The target is a multi-ubiquitin domain-containing protein from Alphaproteobacteria, perhaps only one domain of it: MANGNNNGNGNGNGGGSPGHGGGNDHMITIYVNGTPYEVEKGPLSYAQLLVLISAAPLPENQRYAVQYSKGNNDKPTGTLIEGESVQVKKDMEFDVTPATRS
The binder is a nanobody, numbered straight along its chain, and it starts as: DVQLVESGGGLVQPGGSLRLSCAASGDYASILKIGWYRQAPGKQRELVATITSIGYPDYADSVKGRFTISRDNAKNTVYLQMNSLRPEDTAVYYCNAVTNSGSPVFINYWGQGTLVTVSS

The predicted pose of the binder on its target:
Amino acid sequence: MANGNNNGNGNGNGGGSPGHGGGNDHMITIYVNGTPYEVEKGPLSYAQLLVLISAAPLPENQRYAVQYSKGNNDKPTGTLIEGESVQVKKDMEFDVTPATRS
Amino acid sequence: DVQLVESGGGLVQPGGSLRLSCAASGDYASILKIGWYRQAPGKQRELVATITSIGYPDYADSVKGRFTISRDNAKNTVYLQMNSLRPEDTAVYYCNAVTNSGSPVFINYWGQGTLVTVSS
């Protein structure tokens, strides 16, 4: 396990002092179409993902197809569809593309 | 809440340059991404350029090498330097910001737009 070394280069490890606001381990980086975003850990819905990337409206016969990789161990890759959410984690990658509805 | 005010649009000859500004006010620290979209008559609004809160830029293929986005956090302002303008760049340019208000609530904010016309 690479446990001892973490990113703890900081001599200012005292950032954990009571009342000290410092790092925010709730925030993680995810990638959407290759672009990194800093977002909170937790569920991310299909609709929220489209807002994040300012997705343009599509013609009636199309929808955004969303695929992800580097997901959680039990679901390392998958598809995110309307009405669903996925638990995001560090370095998760999303591909969002228009597709013809079937 | 964020408010966006664009400026810098106008009429320019092909090959010319313009610099657009987007002044953001309100909760600037909540912005995850800010940038520019454009819409020509009869077309869908399309990405031009954006820059994330960590400074990562993204450009549409059609403007790469000609347009440059930059951010001045001291002035809460984003700039789009547009060089080598073509008639196909004629559109209304909208400033857009996406904010993170927590509890994964992402909100788009849009300016009113500034017209860029590239014509001889």
Structures and outcomes here are computed, not measured: each verdict on binding rests on how a structure prediction model scored the modelled interface.

In the binder's CDR3, F106 lies against V39, L44, Q48, V51 and L52 of the target. What does F106Y do? The edit is predicted to be harmless, with no real gain, so the starting design remains the running best. Y106 still covers L44, Q48, V51 and L52 but loses V39, and the modelled pose shifts. Tyrosine keeps the aromatic ring, which probably explains why so little changes.

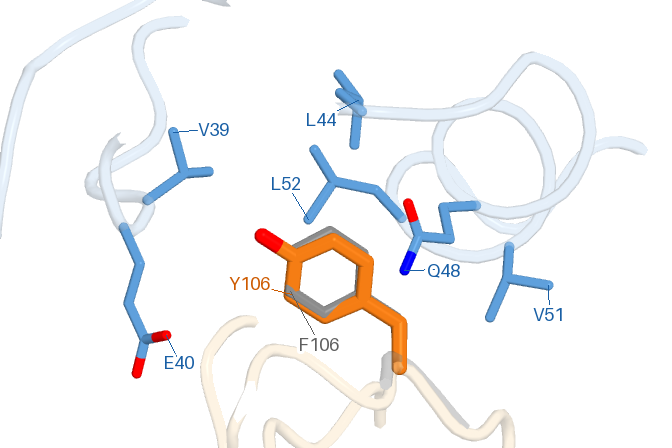
F106Y in close-up, with the old side chain gray, the new one orange, and target residues V39, E40, L44, Q48, V51 and L52 blue. In every panel, a dashed line is a polar contact in that particular model; the discussion ignores those that don't recur across predictions.

What if the same F106, with the same five target neighbors, is cut down by F106S? This mutant is a poorer predicted binder than the running best, and it is dropped. The model no longer places the binder with confidence, so there are no new contacts to read. Serine is small and polar, and likely cannot replace a large hydrophobic ring.

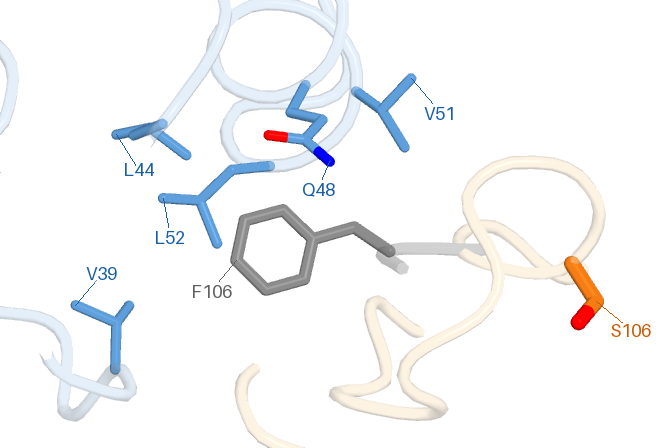
F106S laid onto the earlier design's pose, with target residues V39, L44, Q48, V51 and L52.

Y56, in the binder's CDR2, rests on T35 and P36 of the target. How does Y56N fare? The edit is predicted to be harmful, and the running best stays put. Again the model finds no placement it trusts. Asparagine is smaller and has no aromatic ring, so it probably offers T35 and P36 too little surface.

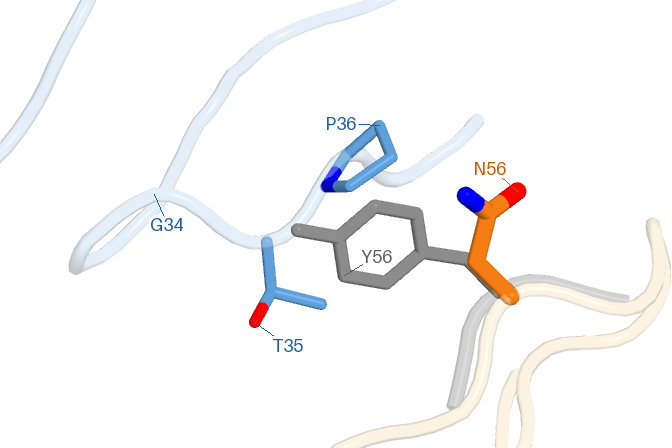
Y56N laid onto the earlier design's pose, with target residues G34, T35 and P36.

G102, in the binder's CDR3, has no lasting contact with the target. Does G102R matter? It is predicted to be helpful, and the mutant becomes the running best. Yet R102 makes no lasting contact either. The pose shifts instead: the binder's L32 now meets the target's L52, V98 meets V51, and the binder's Y37 trades packing against S54 for a hydrogen bond to it. In exchange, K33 loses its packing on the target's Y37, and N96 its hydrogen bond to S54. The contacts do not show how arginine itself would bring this about.

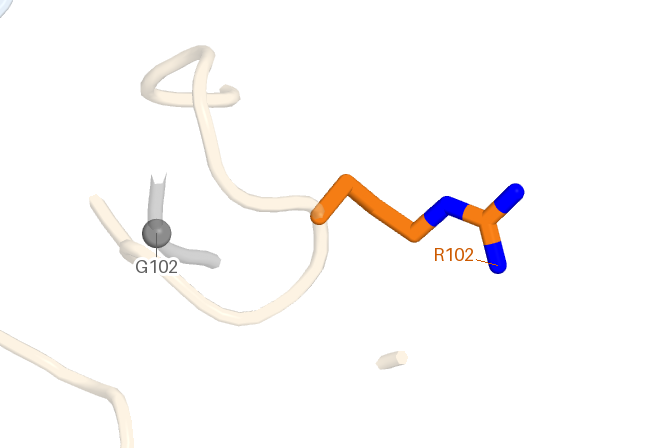
G102R with the old binder laid onto the new pose; no target residue is close enough to be drawn.

With R102 in place, Y56 still rests on the target's T35 and P36. What does Y56R do there? This mutant is a far poorer predicted binder, and the running best is unchanged. No reliable pose comes back. Arginine is long but charged and not aromatic; since asparagine also failed here, loss of the ring is the simplest shared explanation.

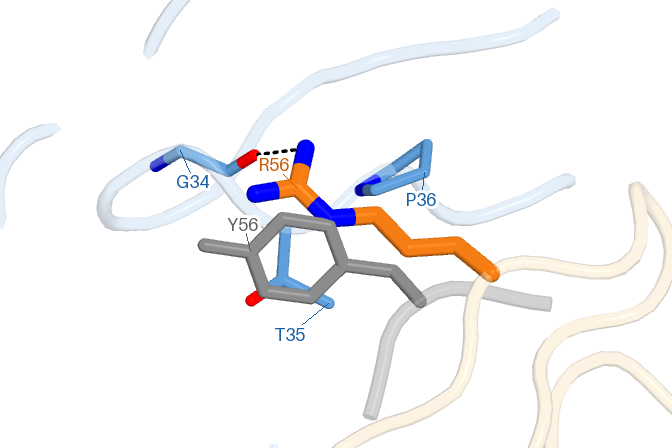
Y56R in close-up, with target residues G34, T35 and P36.

T52, also in the binder's CDR2, sits against the target's Y37. What follows from T52G? The edit is predicted to be very harmful, so it is not kept. The model loses confidence in where the binder sits. Glycine has no side chain to set against Y37 and makes the loop more flexible; either could contribute.

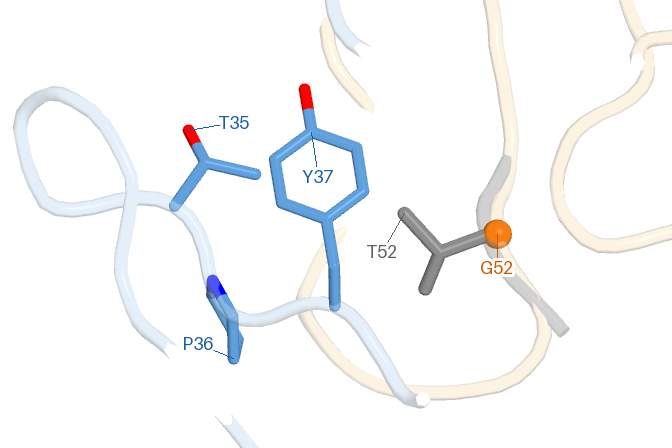
T52G laid onto the earlier design's pose, with target residues T35, P36 and Y37.

In the running best, the binder's V98 in CDR3 lies against V51 of the target. Would V98N serve as well? It is predicted to do great harm, and the running best stands. No dependable pose is found. Asparagine is close to valine in size but polar, so it is probably a poor partner for a hydrophobic residue like V51.

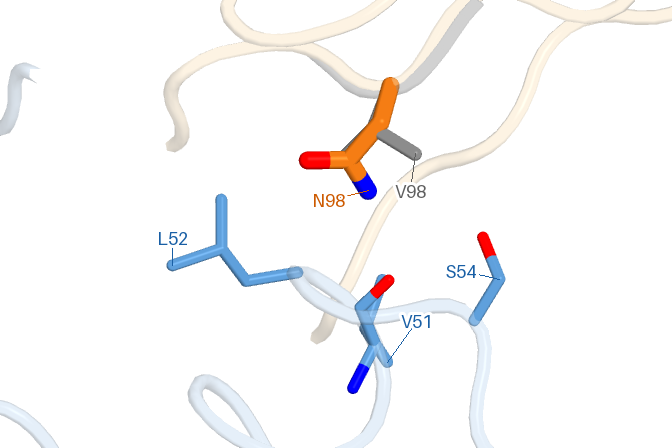
V98N laid onto the earlier design's pose, with target residues V51, L52 and S54.

P104, in the binder's CDR3, touches the target through its backbone, which hydrogen-bonds to Q48. What does P104L change? The mutant is a much better predicted binder and becomes the running best, carrying G102R/P104L. L104 gives up the Q48 bond but packs against V39, G42, P43 and L44. The pose shifts too: K33 regains the target's Y37, N96 regains its hydrogen bond to S54, and V98 reaches L52, while L32, T52 and the binder's Y37 lose contacts. A plausible reason is the new hydrophobic contact made by leucine's side chain.

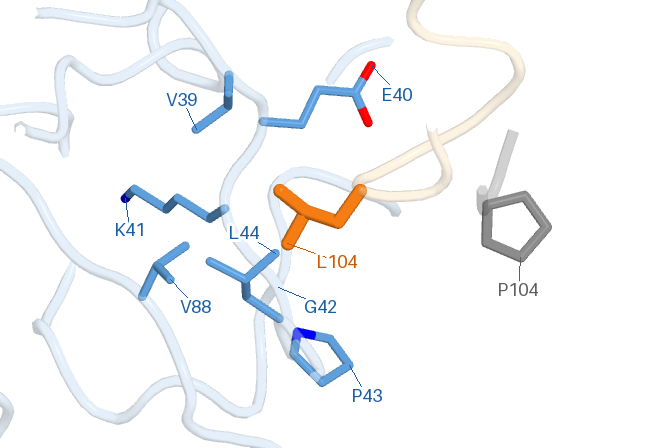
P104L with the old binder laid onto the new pose, with target residues V39, E40, K41, G42, P43, L44 and V88.

Is the full leucine needed at 104, where it covers V39, G42, P43 and L44? L104A tests this, and it is predicted to be harmful; L104 stays. A104 makes only loose contact with E40, P43 and Q48, and the pose moves, with K33, N96 and V98 losing the contacts they had just regained. Alanine is hydrophobic but short, so lost reach is the likely problem.

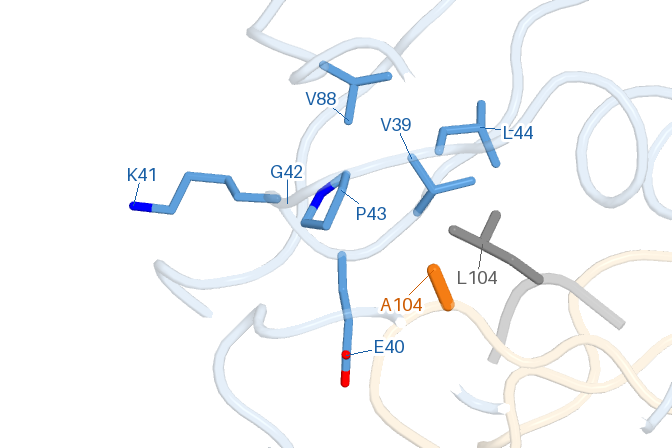
L104A in close-up, with target residues V39, E40, K41, G42, P43, L44 and V88.

N96, in the binder's CDR3, hydrogen-bonds to the target's S54. What happens with N96E? On prediction the edit is harmless, neither better nor worse, and the running best is kept. E96 holds the bond to S54, as a polar side chain plausibly can. Elsewhere the pose shifts and N108 loses its hydrogen bonds to S54 and to the backbone of V51, a loss that the prediction does not seem to penalize.

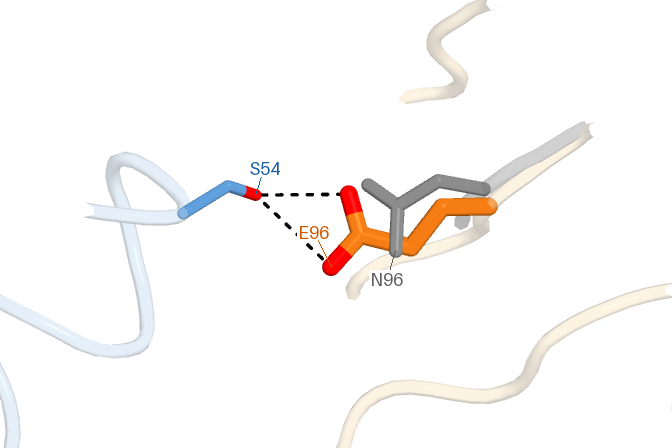
N96E in close-up, with target residue S54.

Now that L104 is in place, does F106 still matter? It packs on Q48, V51 and L52, and its backbone hydrogen-bonds to Q48. F106S is tried again, and this time the mutant is a far poorer predicted binder than the running best. As before, no trustworthy pose emerges. The earlier inference still fits: serine has too little hydrophobic surface for this spot.

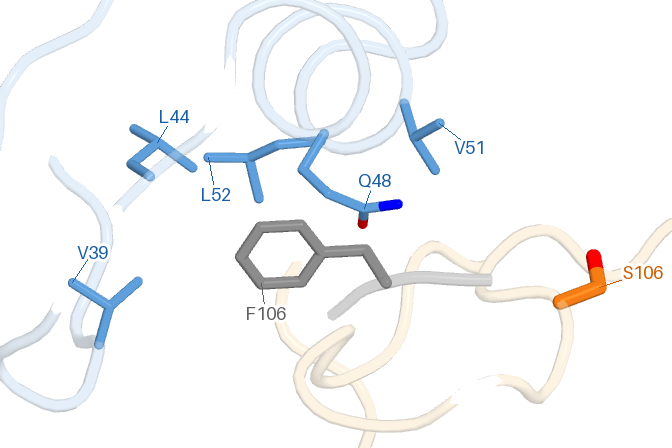
F106S laid onto the earlier design's pose, with target residues V39, L44, Q48, V51 and L52.

L104 covers V39, G42, P43 and L44 of the target. Can its isomer do the same job in L104I? The edit is predicted to be very harmful, and leucine stays. I104 contacts E40, K41, G42 and L44, but no longer V39 or P43. Nearby, S103 loses its packing on E40, and N108 its bond to the backbone of V51. Isoleucine is as large and as hydrophobic as leucine, so its different branching is the likely cause, though the contacts only partly explain so large a drop.

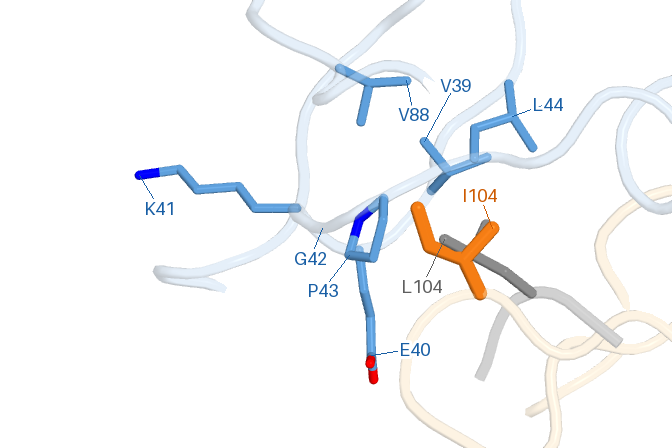
L104I in close-up, with target residues V39, E40, K41, G42, P43, L44 and V88.

The binder's own P57, in CDR2, makes no lasting contact with the target. What does P57I do? It is predicted to be helpful, and the running best now carries P57I/G102R/P104L. I57 does not settle on the target either. The pose shifts, and the side chain of the binder's Q44 gains a hydrogen bond to the backbone of the target's P57. Whether that bond accounts for the gain, the contacts cannot say.

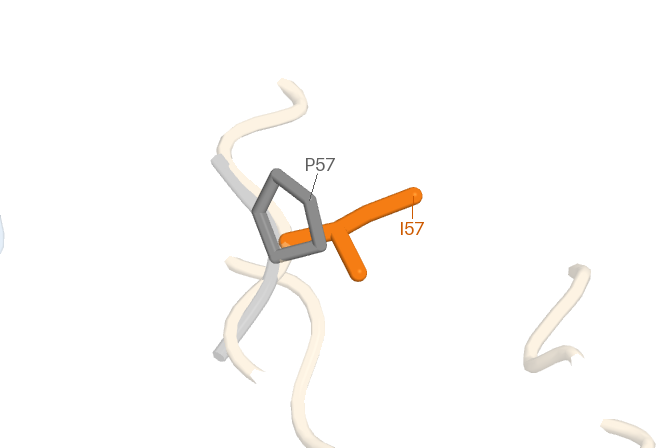
P57I in close-up; no target residue is close enough to be drawn.

I107, in the binder's CDR3, only grazes the target's V51. Does a larger side chain, in I107Y, find more to hold? The edit is predicted to be harmless and brings no advantage, so I107 stays. Y107 grazes V51 and N9, while K33 loses its bond to the backbone of I53 and Q44 its bond to the backbone of P57. With contact this light before and after, a small effect is unsurprising.

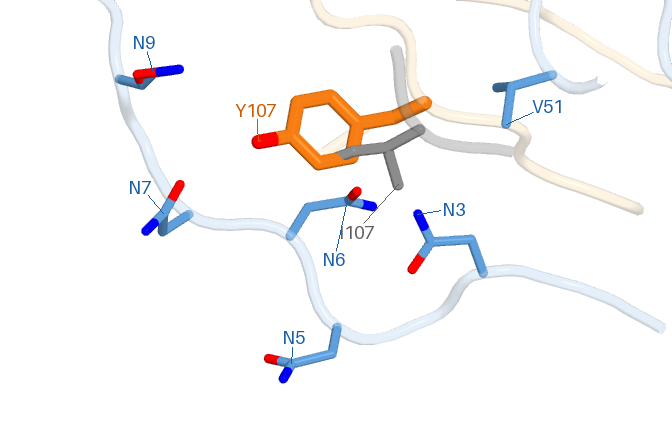
I107Y in close-up, with target residues N3, N5, N6, N7, N9 and V51.

Position 104 comes up once more, with leucine against V39, G42, P43 and L44. Would an aromatic side chain, in L104Y, do better? This mutant is a far poorer predicted binder, and leucine is kept. Y104 is not short of contacts: it packs on E40, K41 and G42, and hydrogen-bonds to the backbone of K41 and, through its own backbone, to Q48. But it misses V39, P43 and L44, and F106 also loses V39. Tyrosine is bulkier and more polar, and probably a poor match for those hydrophobic residues.

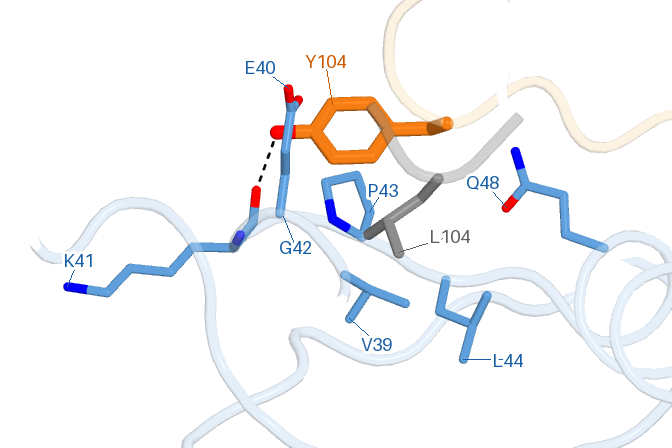
L104Y in close-up, with target residues V39, E40, K41, G42, P43, L44 and Q48.

F106 now packs on V39, Q48, V51 and L52, with its backbone bonded to Q48. What if it becomes charged, in F106R? The edit is predicted to be very harmful, and the running best stands. The model cannot place this binder reliably. Arginine has length but no aromatic ring, and its charge is probably unwelcome beside V39, V51 and L52.

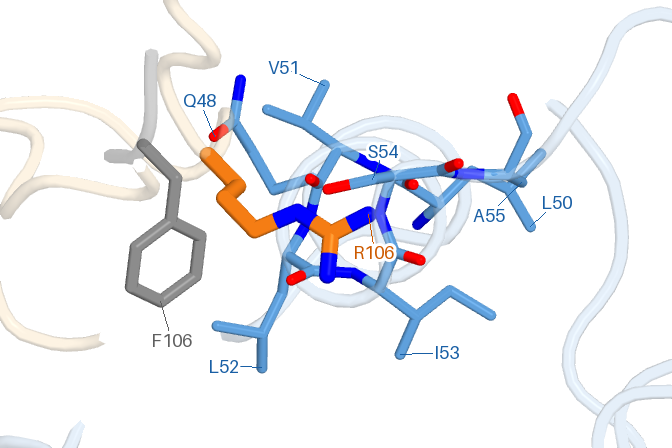
F106R laid onto the earlier design's pose, with target residues Q48, L50, V51, L52, I53, S54 and A55.

The overall best is therefore the starting design with P57I/G102R/P104L, a much better predicted binder than the start: DVQLVESGGGLVQPGGSLRLSCAASGDYASILKIGWYRQAPGKQRELVATITSIGYIDYADSVKGRFTISRDNAKNTVYLQMNSLRPEDTAVYYCNAVTNSRSLVFINYWGQGTLVTVSS

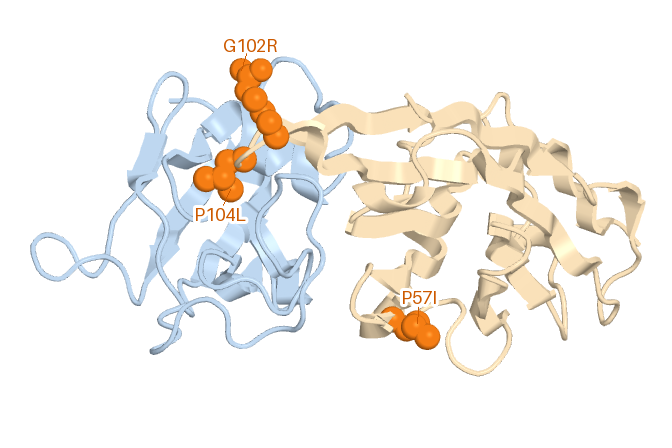
The whole final complex, with the target pale blue, the binder pale orange, and the side chains that differ from the start as orange spheres.

What does this target want from a binder? The predictions favor a hydrophobic CDR3. Position 106 needs an aromatic ring for V39, Q48, V51 and L52: phenylalanine serves, tyrosine was harmless in the starting design, and serine and arginine fail. Position 104 wants leucine specifically, against V39, G42, P43 and L44; alanine, isoleucine and tyrosine all do worse. Position 98 favors valine over polar asparagine.

In CDR2, keep tyrosine at 56 for T35 and P36, and avoid glycine at 52. Near S54, a polar side chain at 96 suits, whether asparagine or glutamate. K33, S103 and N108 also make polar contacts in the final model, but no edit tested them.

Position 107 tolerates change. Isoleucine at 57 and arginine at 102 are predicted to help without touching the target, so they are worth keeping, but the reason remains open.